# Designing a minibinder for a SegE-like GIY-YIG protein

The target is a putative endonuclease from Enterobacterales with a SegE-like GIY-YIG domain. Its binding site lies mainly in its C-terminal portion, across helices and loops, with a contribution from strands earlier in the chain.

Target sequence: MRITKDWEMYNPEQWELTDVDSGNYASFVYIIRFEDGRFYIGMKNVYKRLRDAKKLLSTTQSSDWKKYTGSSTKVNKLIDAGYDYEKSILWCFKTANEAAIVEAALICMFGLLPDNLNKAVMCKARLPLNGAALYGVIQTLIGELQ

The starting binder has 71 residues, forming two helices and their flanking loops: RRLRLSPAQRRFAAGFELVFEQVFAAHRRRRAGGDDDDDDDDADDGAEFIRQMLEVLRPLAAQLGLPFLFQ

Folding the sequences together gives this model.
Amino acid sequence: MRITKDWEMYNPEQWELTDVDSGNYASFVYIIRFEDGRFYIGMKNVYKRLRDAKKLLSTTQSSDWKKYTGSSTKVNKLIDAGYDYEKSILWCFKTANEAAIVEAALICMFGLLPDNLNKAVMCKARLPLNGAALYGVIQTLIGELQ
Amino acid sequence: RRLRLSPAQRRFAAGFELVFEQVFAAHRRRRAGGDDDDDDDDADDGAEFIRQMLEVLRPLAAQLGLPFLFQ
């Protein structure tokens, strides 16, 4: 059994950890930060095969998000080698489309830094009708992370 | 814990926010104008948004002397 760090809520006044899988959110955007300053930005669905929290069913299964440490081979190798790290949930979203847009924007902004471990930026998402709100989230996170 | 940015990287961040707003607003206007064909084009929206962002961010990074890590 692999031992992993617990998630931290980056904004604990906005979300408690138990809010993440309360049924109100489909996905979240996260950051993993290593002790040497390297970092990775990603997203994770809270439930298997669920992209919109409104479509949650009694049969919907957890994605096992609590132990998740990202899909990056490099990040997981560093964790397995014993490098100290923190993993933080930055923002919770009702839809995976919203999370994907915010993740891509943050990678575009911070992925040009030499300490960033993201290797590419991709976005497979429909732009949502609430685009002004997502812009506000992105501005907030850019300010909080720097 | 905050990410540490150089002065050039802070200027990039300020430019990024302005570029993002302009690109995102343009996409909202296209949807309001009824150019949207149907609801199965999600990948096209996101990919086009990222392409437009990178086309502007690449020269911004070069202007500020920052390495451009994405191709």
């Amino acid at each position: 059994m692999r031992i992993t760090k617990d998630w931290e809520m980056y904004n604990p006044e906005q979300w408690e950890l138990t809010d993440v899988d309360s049924g109100n959110y489909a996905s979240f955007v996260y950051i993993i930060r290593f002790e040497d300053g390297r970092f990775y930005i990603g997203m994770k669905n809270v439930y298997k095969r669920l992209r919109d929290a409104k479509k949650l069913l009694s049969t919907t299964q957890s994605s096992d998000w609590k132990k998740y440490t990202g899909s990056s081979t490099k990040v997981n190798k560093l964790i397995d080698a014993g490098y100290d790290y923190e993993k933080s949930i930055l923002w919770c979203f009702k839809t995976a489309n919203e999370a994907a847009i915010v993740e891509a924007a943050l990678i575009c902004m911070f992925g040009l830094l030499p300490d960033n471990l993201n290797k590419a930026v991709m976005c497979k998402a429909r732009l949502p009708l609430n685009g002004a709100a997502l812009y506000g989230v992105i501005q907030t996170l850019i300010g909080e992370l720097q | 814990r905050r990410l540490r940015l150089s002065p050039a990287q802070r200027r990039f961040a300020a430019g990024f926010e302005l570029v993002f707003e302009q690109v995102f607003a343009a996409h909202r206007r296209r949807r309001a104008g009824g150019d949207d064909d149907d609801d199965d084009d999600d990948a096209d929206d996101g990919a086009e948004f990222i392409r437009q962002m990178l086309e502007v961010l690449r020269p911004l990074a070069a202007q500020l002397g920052l390495p451009f890590l994405f191709q």

All structures and outcomes here are computed by a structure prediction model, not measured. Each variant is built from and compared with the current lead, the best design so far, and its changes are kept only if it ranks better.

## Variant 1

What happens when binder phenylalanine 70 changes to asparagine? The variant ranks worse and is discarded. In the binder's tail, Phe70 rests against target Ile107, Gly111, Lys119, Ala120 and Val121. Asparagine is smaller and polar, probably a poor cover for this largely nonpolar patch, and the model no longer places the binder reliably.

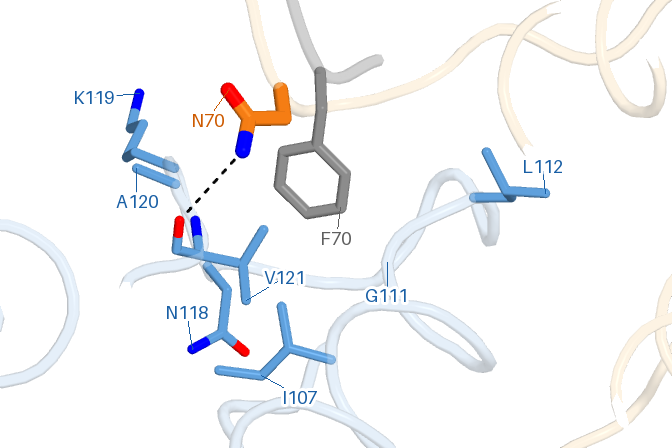
Binder phenylalanine 70 (gray) to asparagine (orange), with target residues in blue, including Ile107, Gly111 and Val121. Throughout, dashed lines are the polar contacts of just the one model drawn; only those that persist from model to model count as bonds in the text.

## Variant 2

How does the binder fare with arginine 1 to lysine, phenylalanine 20 to alanine and glutamate 21 to histidine? Predicted binding is much weaker, and the binder's position becomes uncertain. In the current lead, Arg1 forms a salt bridge with target Glu86 and a backbone hydrogen bond to target Arg33. On the first helix, Phe20 meets target Tyr135 and Ile138, while Glu21 only grazes that tyrosine. Losing the aromatic ring is a plausible cause, but the three changes cannot be separated.

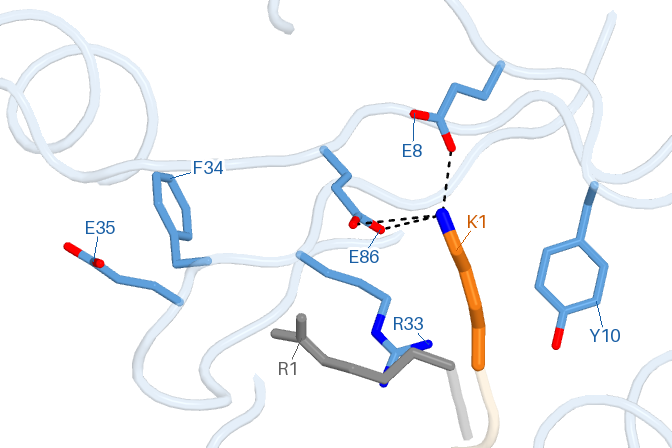
Binder arginine 1 to lysine, near target Arg33 and Glu86.

## Variant 3

What does binder arginine 10 to glutamine do? Predicted binding is essentially unchanged, so the current lead stays. Either side chain merely brushes target Gln146 from the first helix, suggesting that the charge matters little here. Binder Leu54 also loses contact with target Val121, at no evident cost.

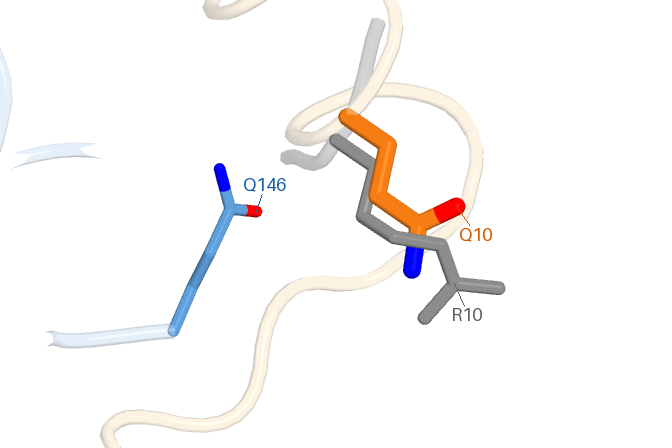
Binder arginine 10 to glutamine, beside target Gln146.

## Variant 4

What follows from binder aspartate 36 to alanine with isoleucine 50 to valine? The modelled interface improves, and this becomes the current lead. In the acidic loop between the helices, Asp36 hardly reaches target Arg126, and alanine makes no lasting contact. On the second helix, Ile50 lies against target Ala104, Val121 and Cys123, whereas the shorter valine keeps only Val121. These contacts do not explain the gain, and neither change can be credited alone.

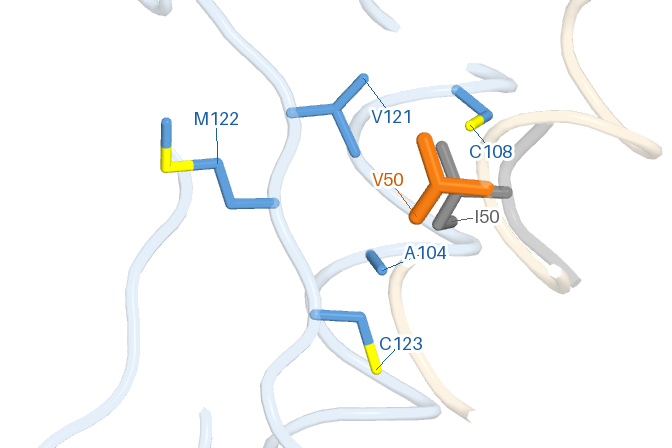
Binder isoleucine 50 to valine, near target Ala104, Val121 and Cys123.

## Variant 5

How do binder phenylalanine 20 to lysine, histidine 27 to asparagine and alanine 43 to aspartate work together? They rank far worse, leaving no trustworthy model of the complex. In the current lead, Phe20 contacts target Tyr135 and Ile138, His27 leans on target Leu127, and the loop residue Ala43 has no regular partner. Burying lysine's charge among nonpolar side chains would be costly, though the other changes may contribute.

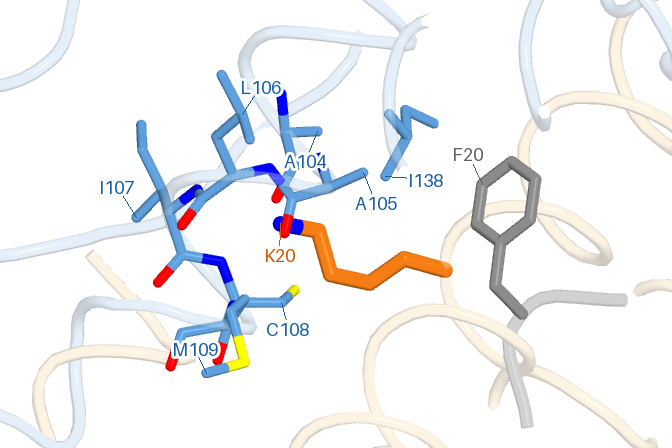
Binder phenylalanine 20 to lysine, overlaid on the earlier design's pose, near target Ala105, Met109 and Ile138.

## Variant 6

What is the effect of binder leucine 5 to lysine? Predicted binding is sharply reduced, and the model cannot settle on a placement. Leu5, just before the first helix, sits against target Leu113 and Gln146. This single change suggests that the spot suits a compact hydrocarbon side chain better than a long, charged one.

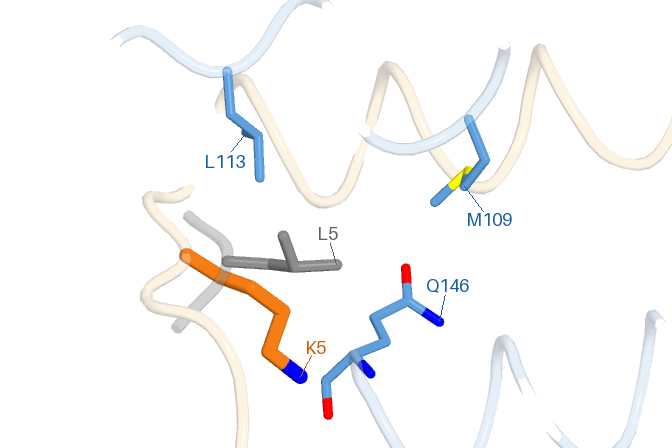
Binder leucine 5 to lysine, near target Leu113 and Gln146.

## Variant 7

What comes of binder alanine 13 to lysine with glutamate 17 to leucine? Predicted binding is stronger, and both changes enter the current lead. Both lie on the first helix. Ala13 touches target Met109, and lysine also reaches target Ile142, probably using its hydrocarbon stem. Leu17 keeps glutamate's partners, target Tyr135 and Gln139, but offers them a nonpolar surface.

Elsewhere, binder Arg31 gains a hydrogen bond to the backbone of target Leu127, and binder Leu57 meets target Cys108. This comparison alone cannot divide the credit.

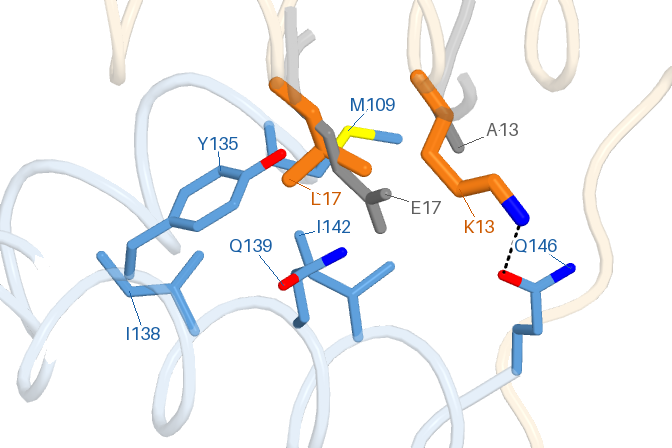
Binder glutamate 17 to leucine and alanine 13 to lysine, near target Met109, Tyr135, Gln139 and Ile142.

## Variant 8

How does the binder respond to leucine 3 to phenylalanine, phenylalanine 12 to arginine and phenylalanine 49 to asparagine? The modelled interface deteriorates greatly, with no dependable arrangement of the chains. In the current lead, Leu3 nestles against target Phe39, Phe110 and Leu145. Phe12 on the first helix covers target Met109 and Leu112, and Phe49 on the second covers target Ile101 and Leu127. Putting charged or polar groups on these oily surfaces could explain the loss, but no change is isolated.

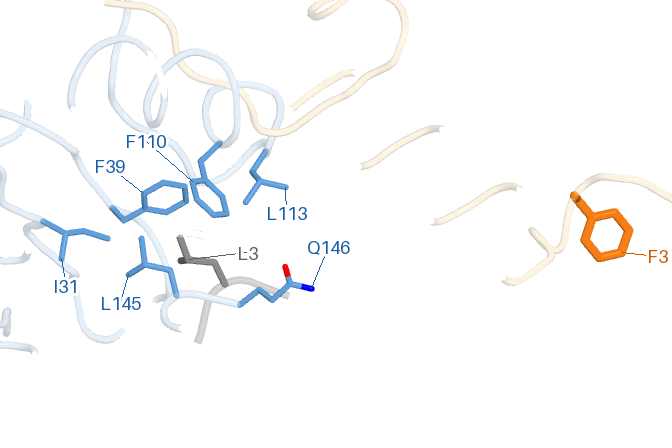
Binder leucine 3 to phenylalanine, overlaid on the earlier design's pose, near target Phe39, Phe110 and Leu145.

## Variant 9

What does binder phenylalanine 24 to tyrosine bring about? Predicted binding is improved, making this the current lead. The ring, on the first helix, still lies against target Leu127 and Gly131 and now reaches target Ile101. The residue also forms a hydrogen bond to the backbone of target Pro128, previously just a packing partner. Tyrosine's hydroxyl likely supplies this bond while the ring preserves the nonpolar fit.

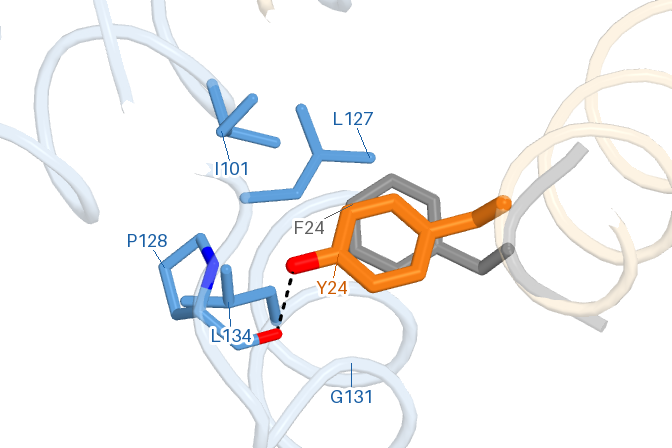
Binder phenylalanine 24 to tyrosine, near target Ile101, Leu127, Pro128 and Gly131.

## Variant 10

What happens with binder phenylalanine 20 to leucine, arginine 31 to tyrosine and leucine 69 to tyrosine? The variant ranks far worse. Leu20 keeps target Tyr135 and Ile138 but loses Ile101 and Ala105, which the ring reaches in the current lead. Tyr31 trades an approach to the like-charged target Arg126 for contact with target Leu129. In the tail, Tyr69 keeps target Leu112 but loses Gly111.

Binder Tyr24 also loses its hydrogen bond, and new contacts elsewhere do not compensate. Leucine may be too small for position 20, although the other changes cloud that inference.

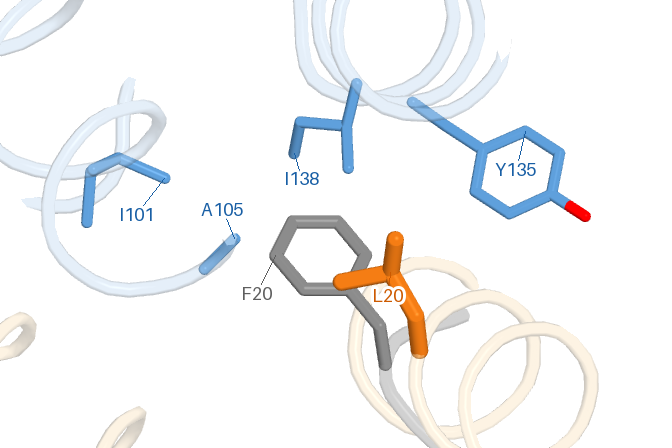
Binder phenylalanine 20 to leucine, among target Ile101, Ala105, Tyr135 and Ile138.

## Variant 11

How does binder aspartate 41 to glutamate compare? It ranks about the same and is not kept. Asp41 scarcely reaches target Lys55, while the longer glutamate forms a salt bridge with it. Such a pair on a presumably flexible, water-exposed loop may be worth little.

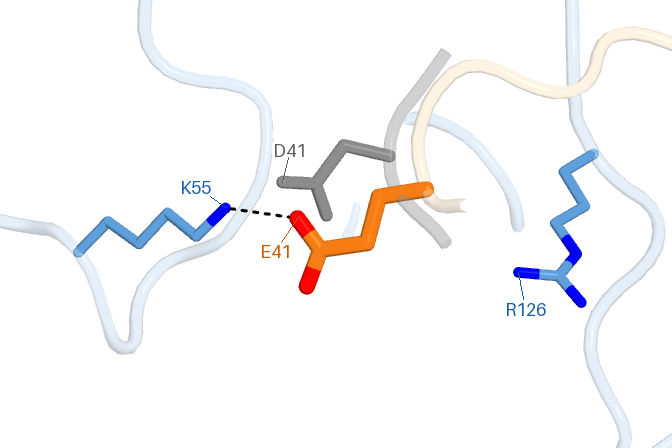
Binder aspartate 41 to glutamate, near target Lys55 and Arg126.

## Variant 12

What if binder leucine 17 changes back to glutamate? Predicted binding is far weaker. Glu17 stays against target Tyr135 and makes a backbone hydrogen bond with it, but loses target Gln139. Further along the helix, binder Glu21, Tyr24 and Arg28 lose contact with target Tyr135, Ile101 and Leu129, respectively. This isolates leucine's value, probably as a nonpolar partner that helps seat the helix.

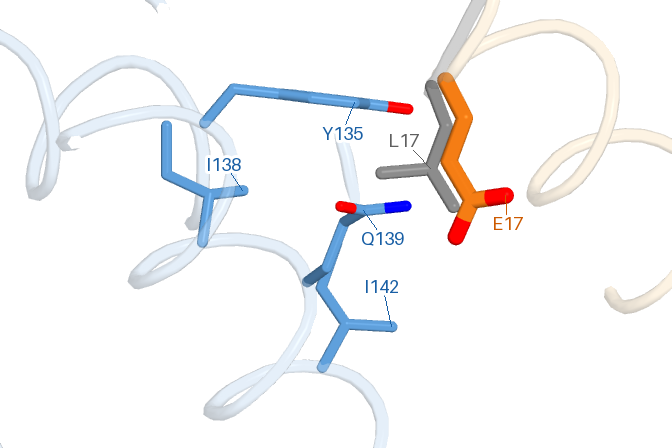
Binder leucine 17 to glutamate, near target Tyr135 and Gln139.

## Variant 13

What results from binder lysine 13 to alanine with tyrosine 24 to phenylalanine? Predicted binding is greatly reduced, and the placement becomes unreliable. The changes remove the stem that reaches target Ile142 and the hydroxyl that likely bonds to target Pro128. This sequence differs from variant 7, an earlier lead, only at position 13, which suggests that the lysine matters in its own right.

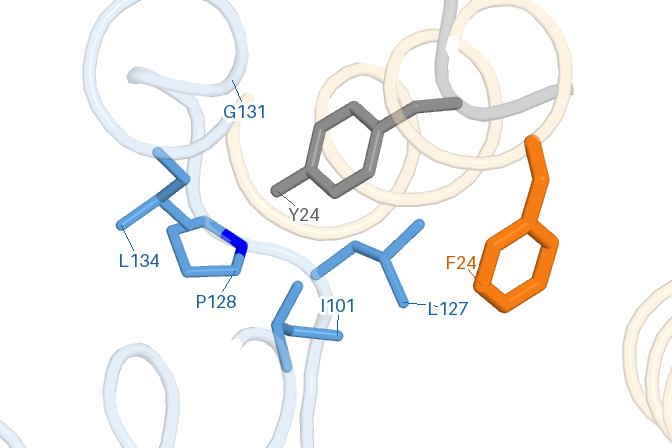
Binder tyrosine 24 to phenylalanine, overlaid on the earlier design's pose, near target Leu127 and Pro128.

## Variant 14

How do binder valine 50 to alanine and phenylalanine 68 to isoleucine turn out? The modelled interface deteriorates markedly. Val50 rests on target Val121, whereas alanine only skims Val121 and Cys123. In the tail, Phe68's faint contact with target Leu112 disappears with isoleucine. Binder Asp42 newly meets target Arg126, but thinner nonpolar packing at either changed position may outweigh that.

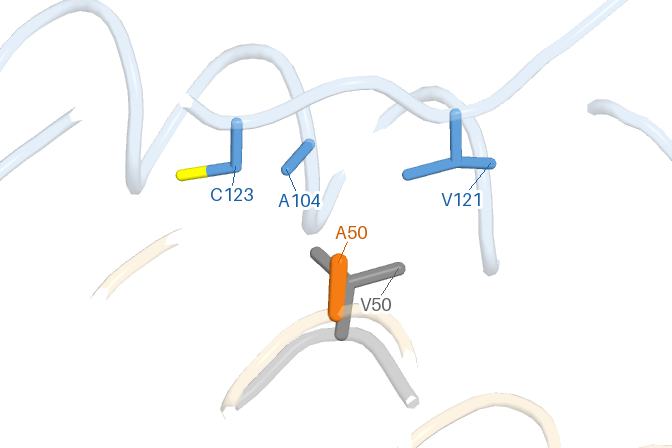
Binder valine 50 to alanine, near target Ala104, Val121 and Cys123.

## Variant 15

What about binder lysine 13 to isoleucine with aspartate 39 to glutamate? The pair ranks far worse, and the model finds no convincing placement. Asp39, in the loop, has no consistent target partner, so suspicion falls on position 13, though it is not isolated. Short, branched isoleucine may be unable to lie across target Met109 and Ile142 as flexible lysine does.

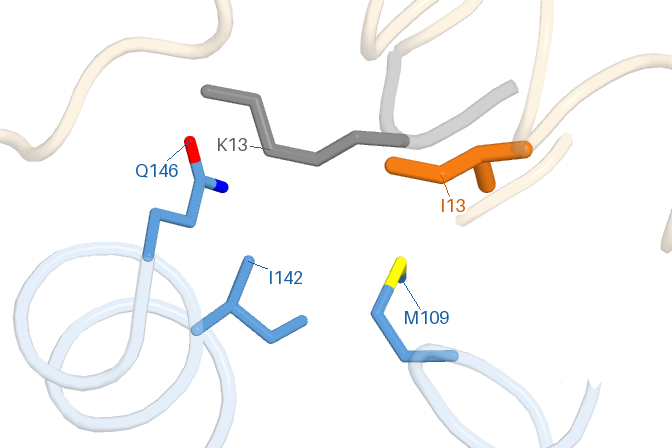
Binder lysine 13 to isoleucine, near target Met109, Ile142 and Gln146.

## Variant 16

What follows from binder leucine 3 to phenylalanine, alanine 43 to glutamate and glutamine 71 to asparagine? The modelled interface improves, and all three changes are kept. Phe3 retains leucine's contacts with target Phe39, Phe110 and Leu145, including the backbone hydrogen bond to Leu145, and adds target Ile31, Arg33 and Leu113. Glu43 only grazes target Arg126, and position 71 has no stable partner before or after.

Elsewhere, binder Lys13 gains a hydrogen bond to target Gln146, while binder Leu5 loses target Leu113 and binder Tyr24 loses target Ile101. A better-filled pocket at position 3 is the likeliest explanation for the gain, though unproven. It also points to the changes at 12 or 49 as the trouble in variant 8.

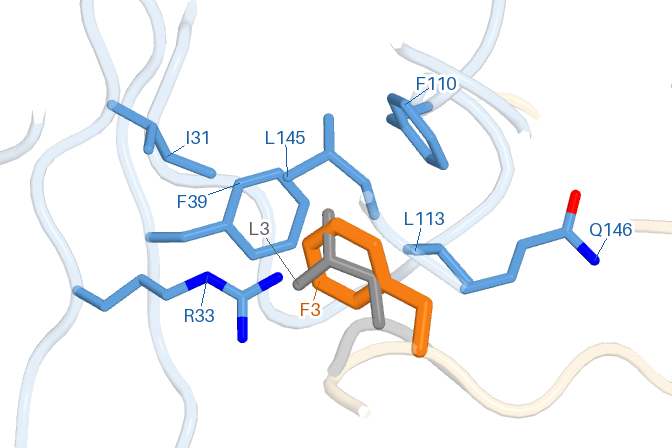
Binder leucine 3 to phenylalanine, among target Ile31, Arg33, Phe39, Phe110, Leu113 and Leu145.

## The resulting design

Variant 16 is the best overall, ranking far better than the start, with a confidently predicted interface. It carries Phe3, Lys13, Leu17, Tyr24, Ala36, Glu43, Val50 and Asn71.

Final sequence: RRFRLSPAQRRFKAGFLLVFEQVYAAHRRRRAGGDADDDDDDEDDGAEFVRQMLEVLRPLAAQLGLPFLFN

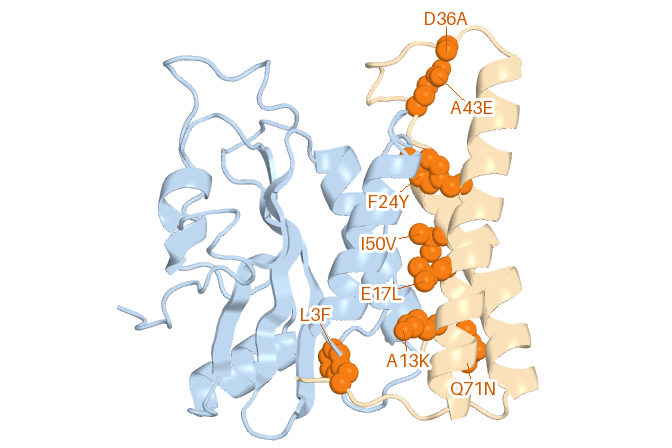
The final complex, with the target pale blue, the binder pale orange and side chains that differ from the start as orange spheres.

## What this target wants from a binder

The predictions favor broad nonpolar coverage from the binder's first helix. Phe12 and Phe16 flank target Met109, Leu17 meets target Tyr135, and Phe20 spans target Ile101 to Ile138. They also favor long side chains or rings with well-placed polar tips: binder Lys13 bonds to target Gln146, and binder Tyr24 to the backbone of target Pro128.

Beyond that helix, the favored binder has leucine at 5, a ring at 70 by target Ile107 and Val121, and probably a ring at 3 by target Phe39 and Phe110. On its second helix, Phe49 and Val50 cover target Leu127 and Val121, while its backbone at 45 to 47 forms hydrogen bonds with the target loop around Ala125.

The predictions argue against lysine at binder position 5, glutamate at 17 and asparagine at 70. With less certainty, since the changes came in groups, they discourage replacing the rings at 12, 20 and 49, shortening Lys13 or shrinking 50 to alanine. Peripheral adjustments, such as removing the charge at 10 or adding a salt bridge from 41, bring no predicted benefit.